# Nanobody swaps against a SpoIIAA-like protein

The target is a SpoIIAA-like protein from Haloarculaceae.

Target sequence: MEYFDSSFATVQYDERTGAVVGELREFVKGEPFQEYMDAIIDAIADQSTTKVIADTSSFEGALTEDDQVWSVQDWAPRAEEAGLETMALVRPESVLAKMSVDNIIEMTDDSIKRDVFSDREKAEEWIRQQ

Starting nanobody, numbered sequentially along the chain: QVKLQQSGGGLVQPGGSLRLSCAASESIFGIYSMGWYRQAPGNQRELVATIFDDGQIAYADSVKGRFTISRDNAKNTVYLQMNNLEPGDTAVYYCNLRVLRSGWRLDNYWGQGTQVTVSS

In silico complex, binder last:
Amino acid sequence: MEYFDSSFATVQYDERTGAVVGELREFVKGEPFQEYMDAIIDAIADQSTTKVIADTSSFEGALTEDDQVWSVQDWAPRAEEAGLETMALVRPESVLAKMSVDNIIEMTDDSIKRDVFSDREKAEEWIRQQ
Amino acid sequence: QVKLQQSGGGLVQPGGSLRLSCAASESIFGIYSMGWYRQAPGNQRELVATIFDDGQIAYADSVKGRFTISRDNAKNTVYLQMNNLEPGDTAVYYCNLRVLRSGWRLDNYWGQGTQVTVSS
């Protein structure tokens, strides 16, 4: 079931893993980025799942500093309230995206269990065990 | 505990070159990135260059084409070759090493700092 579909990102529920899968591919900022992230929360609530796979392996851009802060300080608490317990991130290949993820890791201070994976299959394997 | 030992730096005239090096005191598995930052008096510390475990490199716009970062994995050492130096490059340069740990954790290690002064 698809919750978001655009040129830069998709959000779908994957029955095989029981996770909401967010795939971010292109640079985006502000409201469009927030709409993508909020669709993940909508899917969590609709499917009553606790699991997210954030696939940034094809992401070629960087998140703005404002969007990094928003992700940690606004989005994450709302996602946790909606039931998110576990998030697997598939590591981006681009240097700027890596730096954005590094900043988010350093800012994170919540109870969501998270880890980073080199590829989608490893992320899926880990999520299934949760 | 990992310690980073920096060497190089000093006083140089505009247009000159310097090479900085930074070595880890012991073997570290899973080095995610190595890099250089700098801080001029009255300014925030800023990224100069970083090199990731997959070989990808980022440079600050102000140093592109003049500085080259490289690493020697056998020696756990990162280098910064600085060519065509300008007075604006005057700063304390810090090396940085990052390890991405399981469980959403990024460990940072910093060198002691090396002064670079570019003066006519």
């Amino acid at each position: 079931m698809e919750y978001f579909d655009s040129s830069f990102a998709t959000v779908q529920y994957d029955e095989r893993t029981g996770a909401v899968v967010g795939e971010l591919r292109e640079f985006v900022k502000g409201e469009p980025f927030q709409e993508y992230m909020d669709a993940i929360i909508d899917a969590i609530a609709d499917q009553s799942t606790t699991k997210v796979i954030a696939d940034t392996s094809s992401f070629e851009g960087a998140l703005t500093e404002d969007d990094q802060v928003w992700s940690v300080q606004d989005w994450a608490p709302r996602a946790e309230e909606a039931g998110l317990e576990t998030m697997a991130l598939v590591r981006p290949e681009s240097v700027l995206a890596k730096m954005s993820v590094d900043n988010i890791i350093e800012m994170t201070d919540d109870s969501i269990k998270r880890d980073v994976f080199s590829d989608r299959e490893k992320a899926e394997e880990w999520i299934r065990q949760q | 505990q990992v310690k980073l030992q920096q060497s190089g730096g000093g006083l140089v005239q505009p247009g000159g070159s310097l090479r900085l090096s930074c070595a880890a005191s012991e073997s570290i598995f899973g080095i995610y990135s190595m890099g250089w930052y700098r801080q001029a008096p009255g300014n925030q510390r800023e990224l100069v260059a970083t090199i990731f475990d997959d070989g990808q490199i980022a440079y600050a716009d102000s140093v592109k084409g003049r500085f080259t970062i490289s690493r020697d994995n056998a020696k756990n050492t990162v280098y910064l070759q600085m060519n065509n130096l300008e007075p604006g490059d005057t700063a304390v340069y810090y090396c940085n090493l990052r390890v991405l740990r399981s469980g959403w954790r990024l460990d940072n290690y910093w060198g002691q700092g090396t002064q670079v002064t570019v003066s006519s």

All structures and binding effects described here are computed predictions, and none has been measured.

1. What does L100A/G103L do to the starting design, the first parent? It brings a large predicted loss. In the parent's CDR3, L100 rests against target V116 and the backbone of G103 hydrogen-bonds to target D115, whereas the candidate cannot be placed reliably on the target. Alanine may be too short, or leucine may crowd the target's strand where glycine fits, but the pair does not separate these effects. Neither swap is kept.

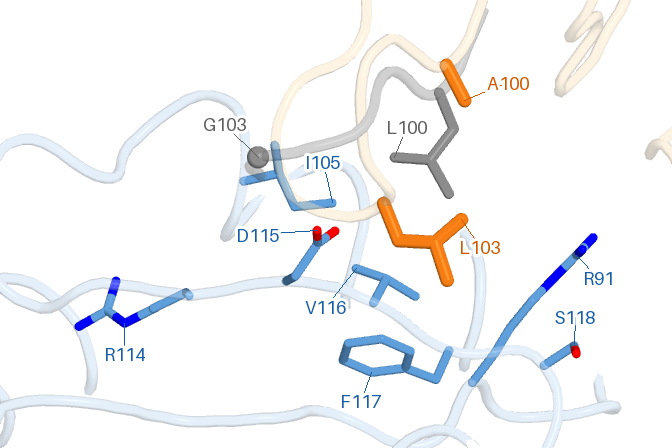
L100A/G103L laid onto the parent's pose near target D115 and V116, with old side chains gray, new ones orange and target residues blue. Here and below, any dashes link polar atoms that lie close in one sampled model; only those that persist from model to model count as bonds in the text.

2. How does I57V/S102K compare with the parent? It is a better predicted binder and becomes the new parent. Binder position 57, in CDR2, only grazes target V95 with either side chain. In CDR3, S102 hydrogen-bonds to target D115, while K102 merely brushes it. Lysine near aspartate could offer some charge attraction, but the contacts do not explain the gain, and this pair credits neither swap alone.

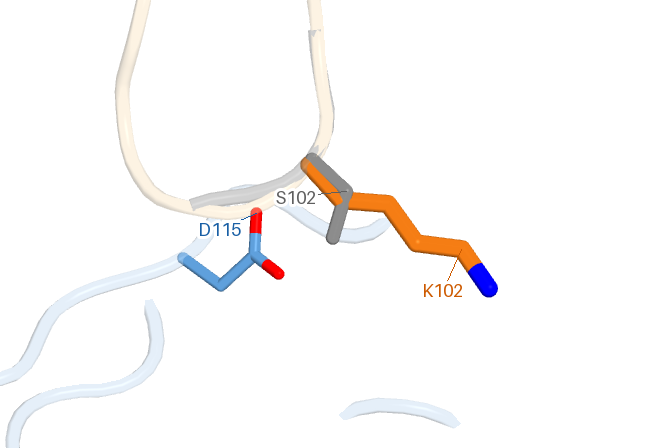
Binder S102K beside target D115.

3. What follows from A58Y in CDR2? Computed binding goes up, and the swap is carried forward. Alanine scarcely reaches target V95 and M99, whereas tyrosine lies against target L96 and M99. Binder R98 also gains a salt bridge to target E106. The ring probably helps by covering a hydrophobic helix surface that a methyl group leaves open.

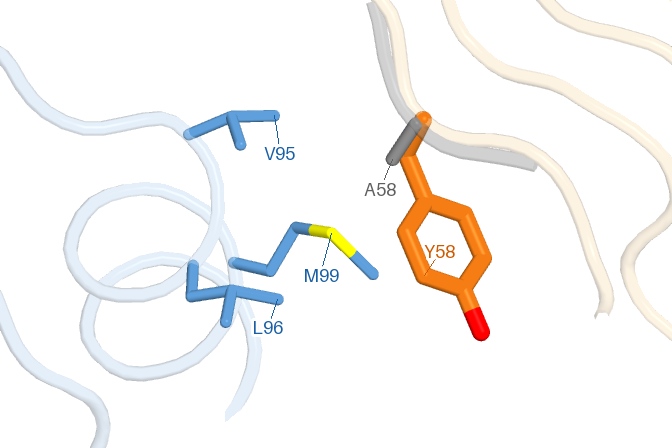
Binder A58Y with target V95, L96 and M99.

4. How does W104V in CDR3 fare? It is predicted to be strongly deleterious, so the parent stays. The binder's tryptophan lies against target L89, I105, T108, R114, D115 and V116, and hydrogen-bonds to T108. With valine, no dependable binding arrangement emerges. A small branched side chain presumably cannot span this patch between helix and strands, and it offers no hydrogen-bond donor.

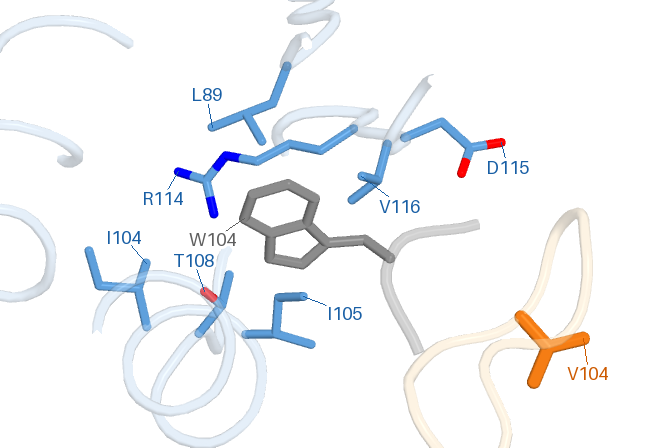
Binder W104V laid onto the parent's pose, with target L89, I105, T108 and V116.

5. What is the effect of F52Y in CDR2? The result is a predicted gain, and this candidate becomes the parent. Both rings sit against target V95, K98 and M99, but tyrosine adds a hydrogen bond to target D102. Binder Y58 now also contacts target V95. The likely benefit is that the hydroxyl finds a carboxylate partner while the ring keeps its existing packing.

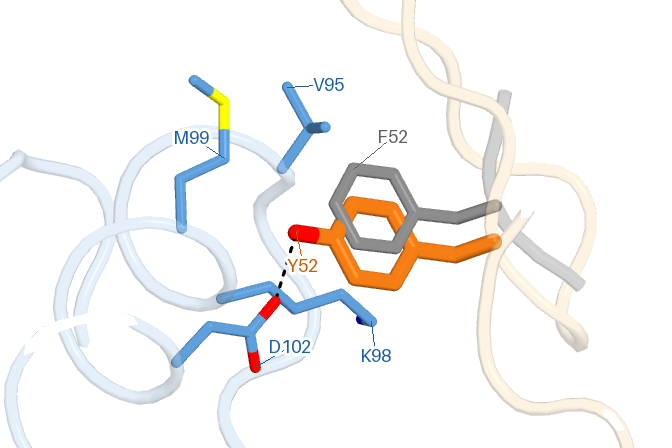
Binder F52Y among target V95, K98, M99 and D102.

6. Where does Y58I/R105Q leave computed binding? It goes down, and both swaps are dropped. Binder I58 keeps target V95 and M99 but lacks tyrosine's contact with L96, while CDR3 position 105 only skims target I105 either way. Binder Y52 loses target M99 and binder R98 its salt bridge to target D102, although binder Q56 gains a hydrogen bond to the target's V95 backbone. Reduced coverage of the helix is a plausible cause, but R105Q may contribute.

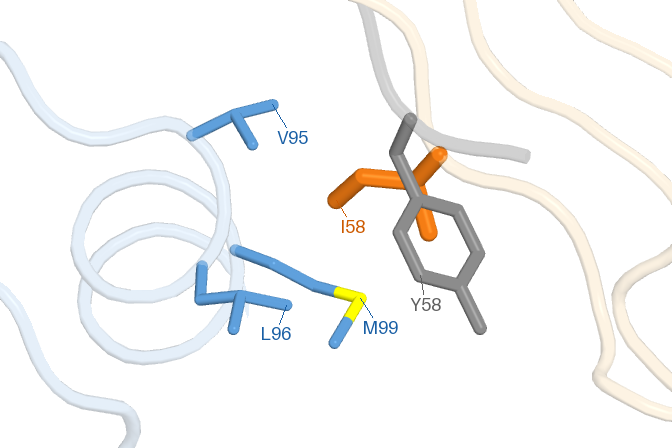
Binder Y58I facing target V95, L96 and M99.

7. What happens with W104Q? Computed binding falls sharply, and the parent keeps W104. The tryptophan's broad contact and its hydrogen bond to target T108 give way to a complex that cannot be modelled with confidence. Glutamine can donate a hydrogen bond and valine is hydrophobic, yet neither substitutes, which suggests that this site needs the large, flat indole ring.

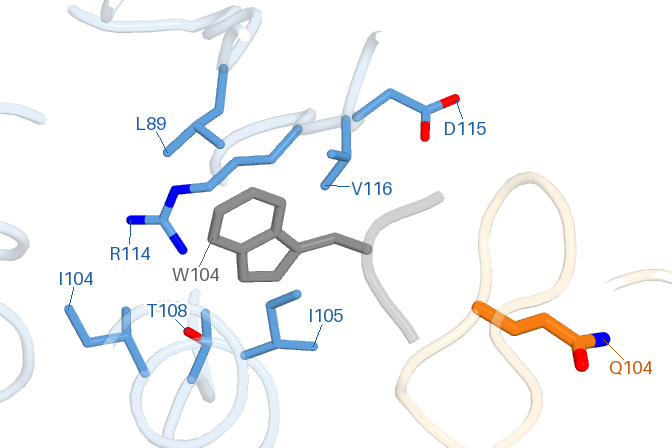
Binder W104Q laid onto the parent's pose, with target L89, I105, T108 and V116.

8. How does the design respond to D54P in CDR2? It becomes a poorer predicted binder, so D54 stays. The aspartate forms a salt bridge with target K98, whereas proline makes no lasting target contact. Target R91 also loses its salt bridge to binder D53 and its contact with binder Y32, though binder Q56 gains a hydrogen bond to target K98. Besides removing a charge, proline may reshape the loop and disturb its neighbours.

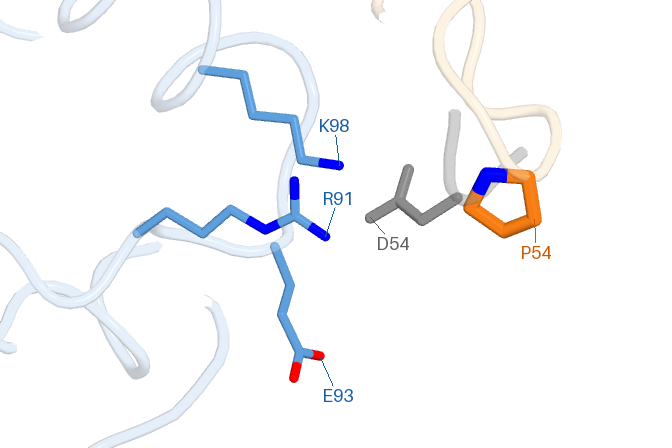
Binder D54P near target R91, E93 and K98.

9. What comes of L106I in CDR3? The swap is predicted to be neutral and is not adopted. Leucine and isoleucine both lean on target D102, I105 and E106. This stretch of helix appears to accept either branching pattern in an aliphatic side chain of the same size.

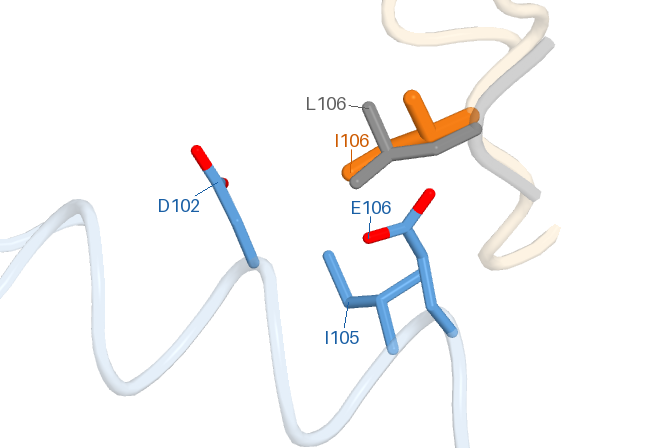
Binder L106I against target D102, I105 and E106.

10. How does L100W in CDR3 turn out? It gives a large predicted loss and is set aside. Leucine contacts target V116, and tryptophan keeps that contact while also reaching target I105. Binder Q56 trades its packing against target V95 for a hydrogen bond to that residue's backbone. These contacts do not account for so large a loss, though the bulky ring may strain the loop.

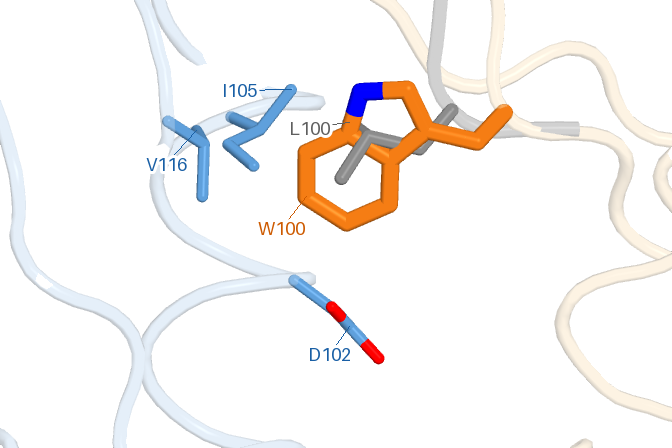
Binder L100W with target D102, I105 and V116.

11. What does K102S/L106I do? Computed binding stays about level, and the parent is retained. Binder position 102 hardly meets target D115 as either lysine or serine, and binder I106 keeps leucine's contacts with target D102, I105 and E106. Since L106I alone is also neutral, the lysine's charge seems to matter little in this parent.

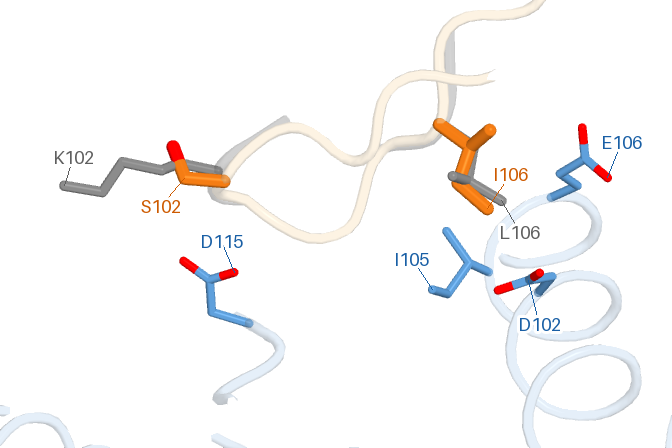
Binder K102S/L106I with target D102, I105, E106 and D115.

12. How does a candidate carrying D53S/L106F compare? It is a much poorer predicted binder and is discarded. In the parent, CDR2 residue D53 forms a salt bridge with target R91, and L106 sits against target D102, I105 and E106. The candidate has no trustworthy modelled placement. The missing charge, a ring too bulky for the helix surface, or both could be responsible.

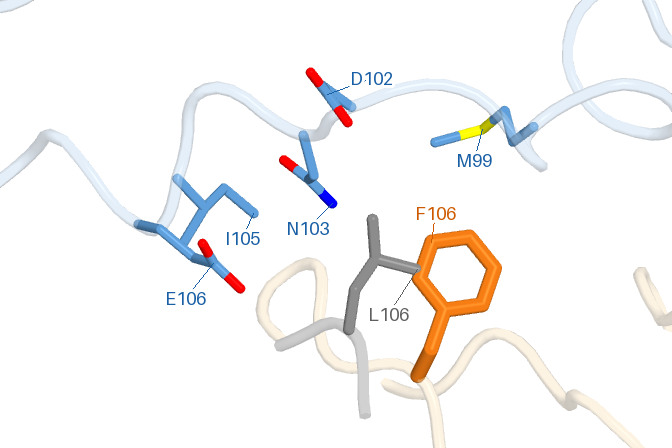
Binder L106F near target M99, D102, I105 and E106.

13. What is the outcome of Y58I/L106Y? The pair is predicted to be highly deleterious, leaving the parent in place. Binder Y58 covers target V95, L96 and M99, and binder L106 meets target D102, I105 and E106, but after the swaps the binding geometry is uncertain. Both candidates with a ring at binder position 106 fare very badly, which hints at crowding, although neither isolates that swap.

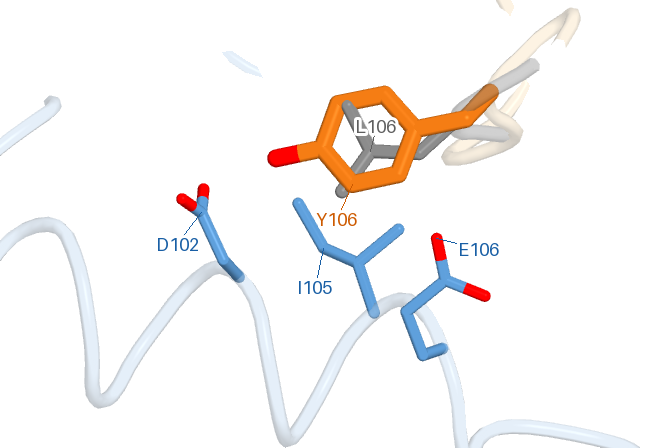
Binder L106Y beside target D102, I105 and E106.

14. What does Y52W mean for computed binding? It drops steeply, so tyrosine stays. Tryptophan still touches target V95, K98 and M99 and hydrogen-bonds to target D102. Elsewhere, binder Y58 loses target L96, and binder G103 loses its backbone hydrogen bond to target D115. Binder Q56 gains a hydrogen bond to target K98, and binder R98 gains packing against target D102. The larger ring may preserve its own contacts by shifting the rest of the interface.

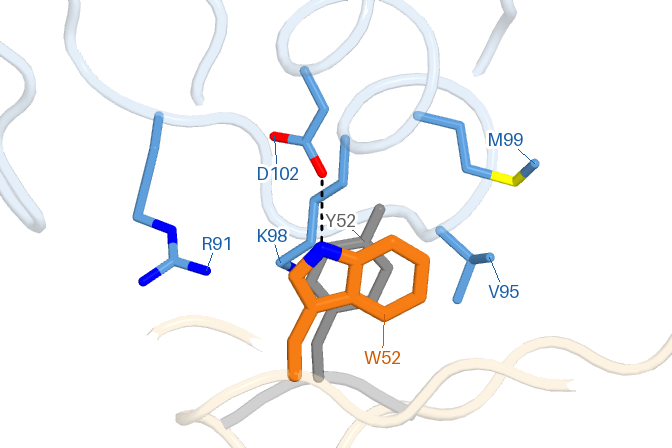
Binder Y52W among target R91, V95, K98, M99 and D102.

15. How does Q56H in CDR2 fare? There is no clear predicted gain or loss, and Q56 is kept. Glutamine rests against target V95. Histidine does too, and it also contacts target E93 and hydrogen-bonds to its backbone. The added contacts may only repay the cost of displacing water from this loop.

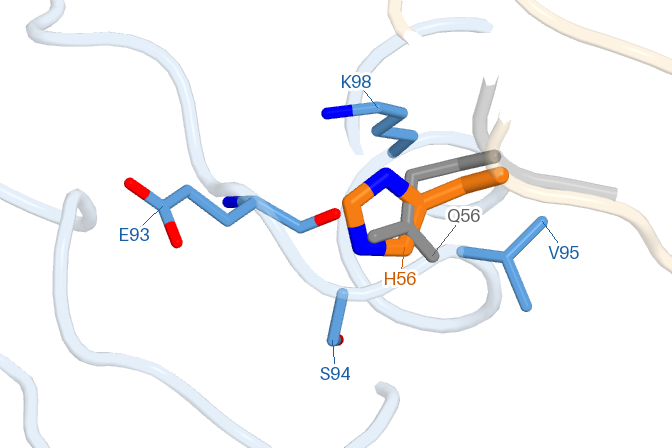
Binder Q56H near target E93, S94, V95 and K98.

16. What happens when V57I restores the binder's starting residue? Computed binding is essentially unchanged, and the parent keeps V57. Either side chain makes only glancing contact with target V95, so the extra carbon probably has little to act on. Reversing either half of I57V/S102K thus has little effect in this parent, leaving that pair's earlier gain unexplained.

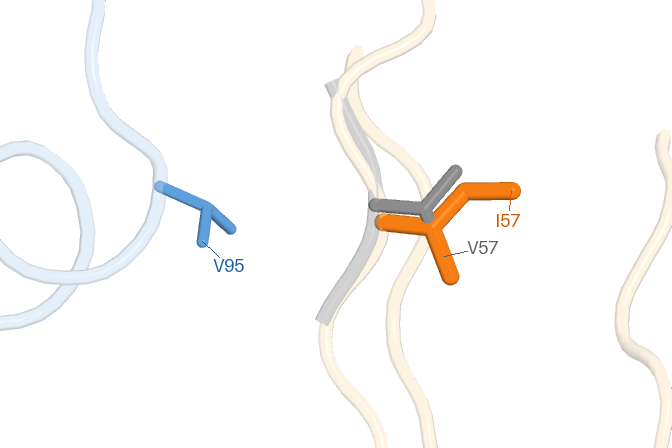
Binder V57I beside target V95.

The best design overall is candidate 5, which carries F52Y/I57V/A58Y/S102K. It is a far better predicted binder than the starting nanobody, and its interface is modelled with confidence.

Final sequence: QVKLQQSGGGLVQPGGSLRLSCAASESIFGIYSMGWYRQAPGNQRELVATIYDDGQVYYADSVKGRFTISRDNAKNTVYLQMNNLEPGDTAVYYCNLRVLRKGWRLDNYWGQGTQVTVSS

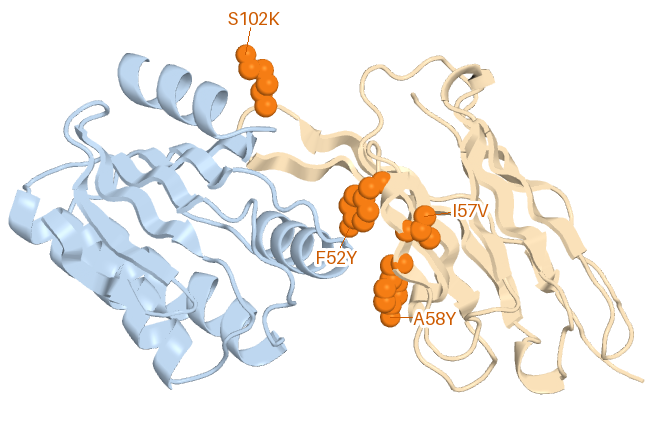
The whole final complex, with the target pale blue, the binder pale orange and the F52Y/I57V/A58Y/S102K side chains as orange spheres.

Against this target, the predictions favor a binder whose CDR2 covers the helix around target V95, L96 and M99 while CDR3 reaches across to the strand at target R114 to V116. In CDR2 they favor tyrosine at 58 for hydrophobic coverage and tyrosine at 52 for packing plus a hydrogen bond to target D102. Aspartates at binder 53 and 54 pair with target R91 and K98, though only position 54 is tested alone.

In CDR3 they favor tryptophan at 104 as the apparent anchor, leucine at 100, and leucine or isoleucine at 106. Binder G103 supplies a backbone hydrogen bond to target D115. Binder Y32 and R98 engage target D102, and binder N108 engages target E106, but these binder positions are never varied. Binder positions 56, 57 and 102 tolerate the alternatives tried.

The predictions disfavor valine or glutamine at binder 104, tryptophan at 52 or 100, and proline at 54. With less certainty, because they appear only in pairs, they also disfavor L100A, G103L, D53S, Y58I and aromatic rings at 106. Added bulk seems to help where a small residue falls short of the target, as at 58, while a much larger side chain tends to hurt where the existing one already fits.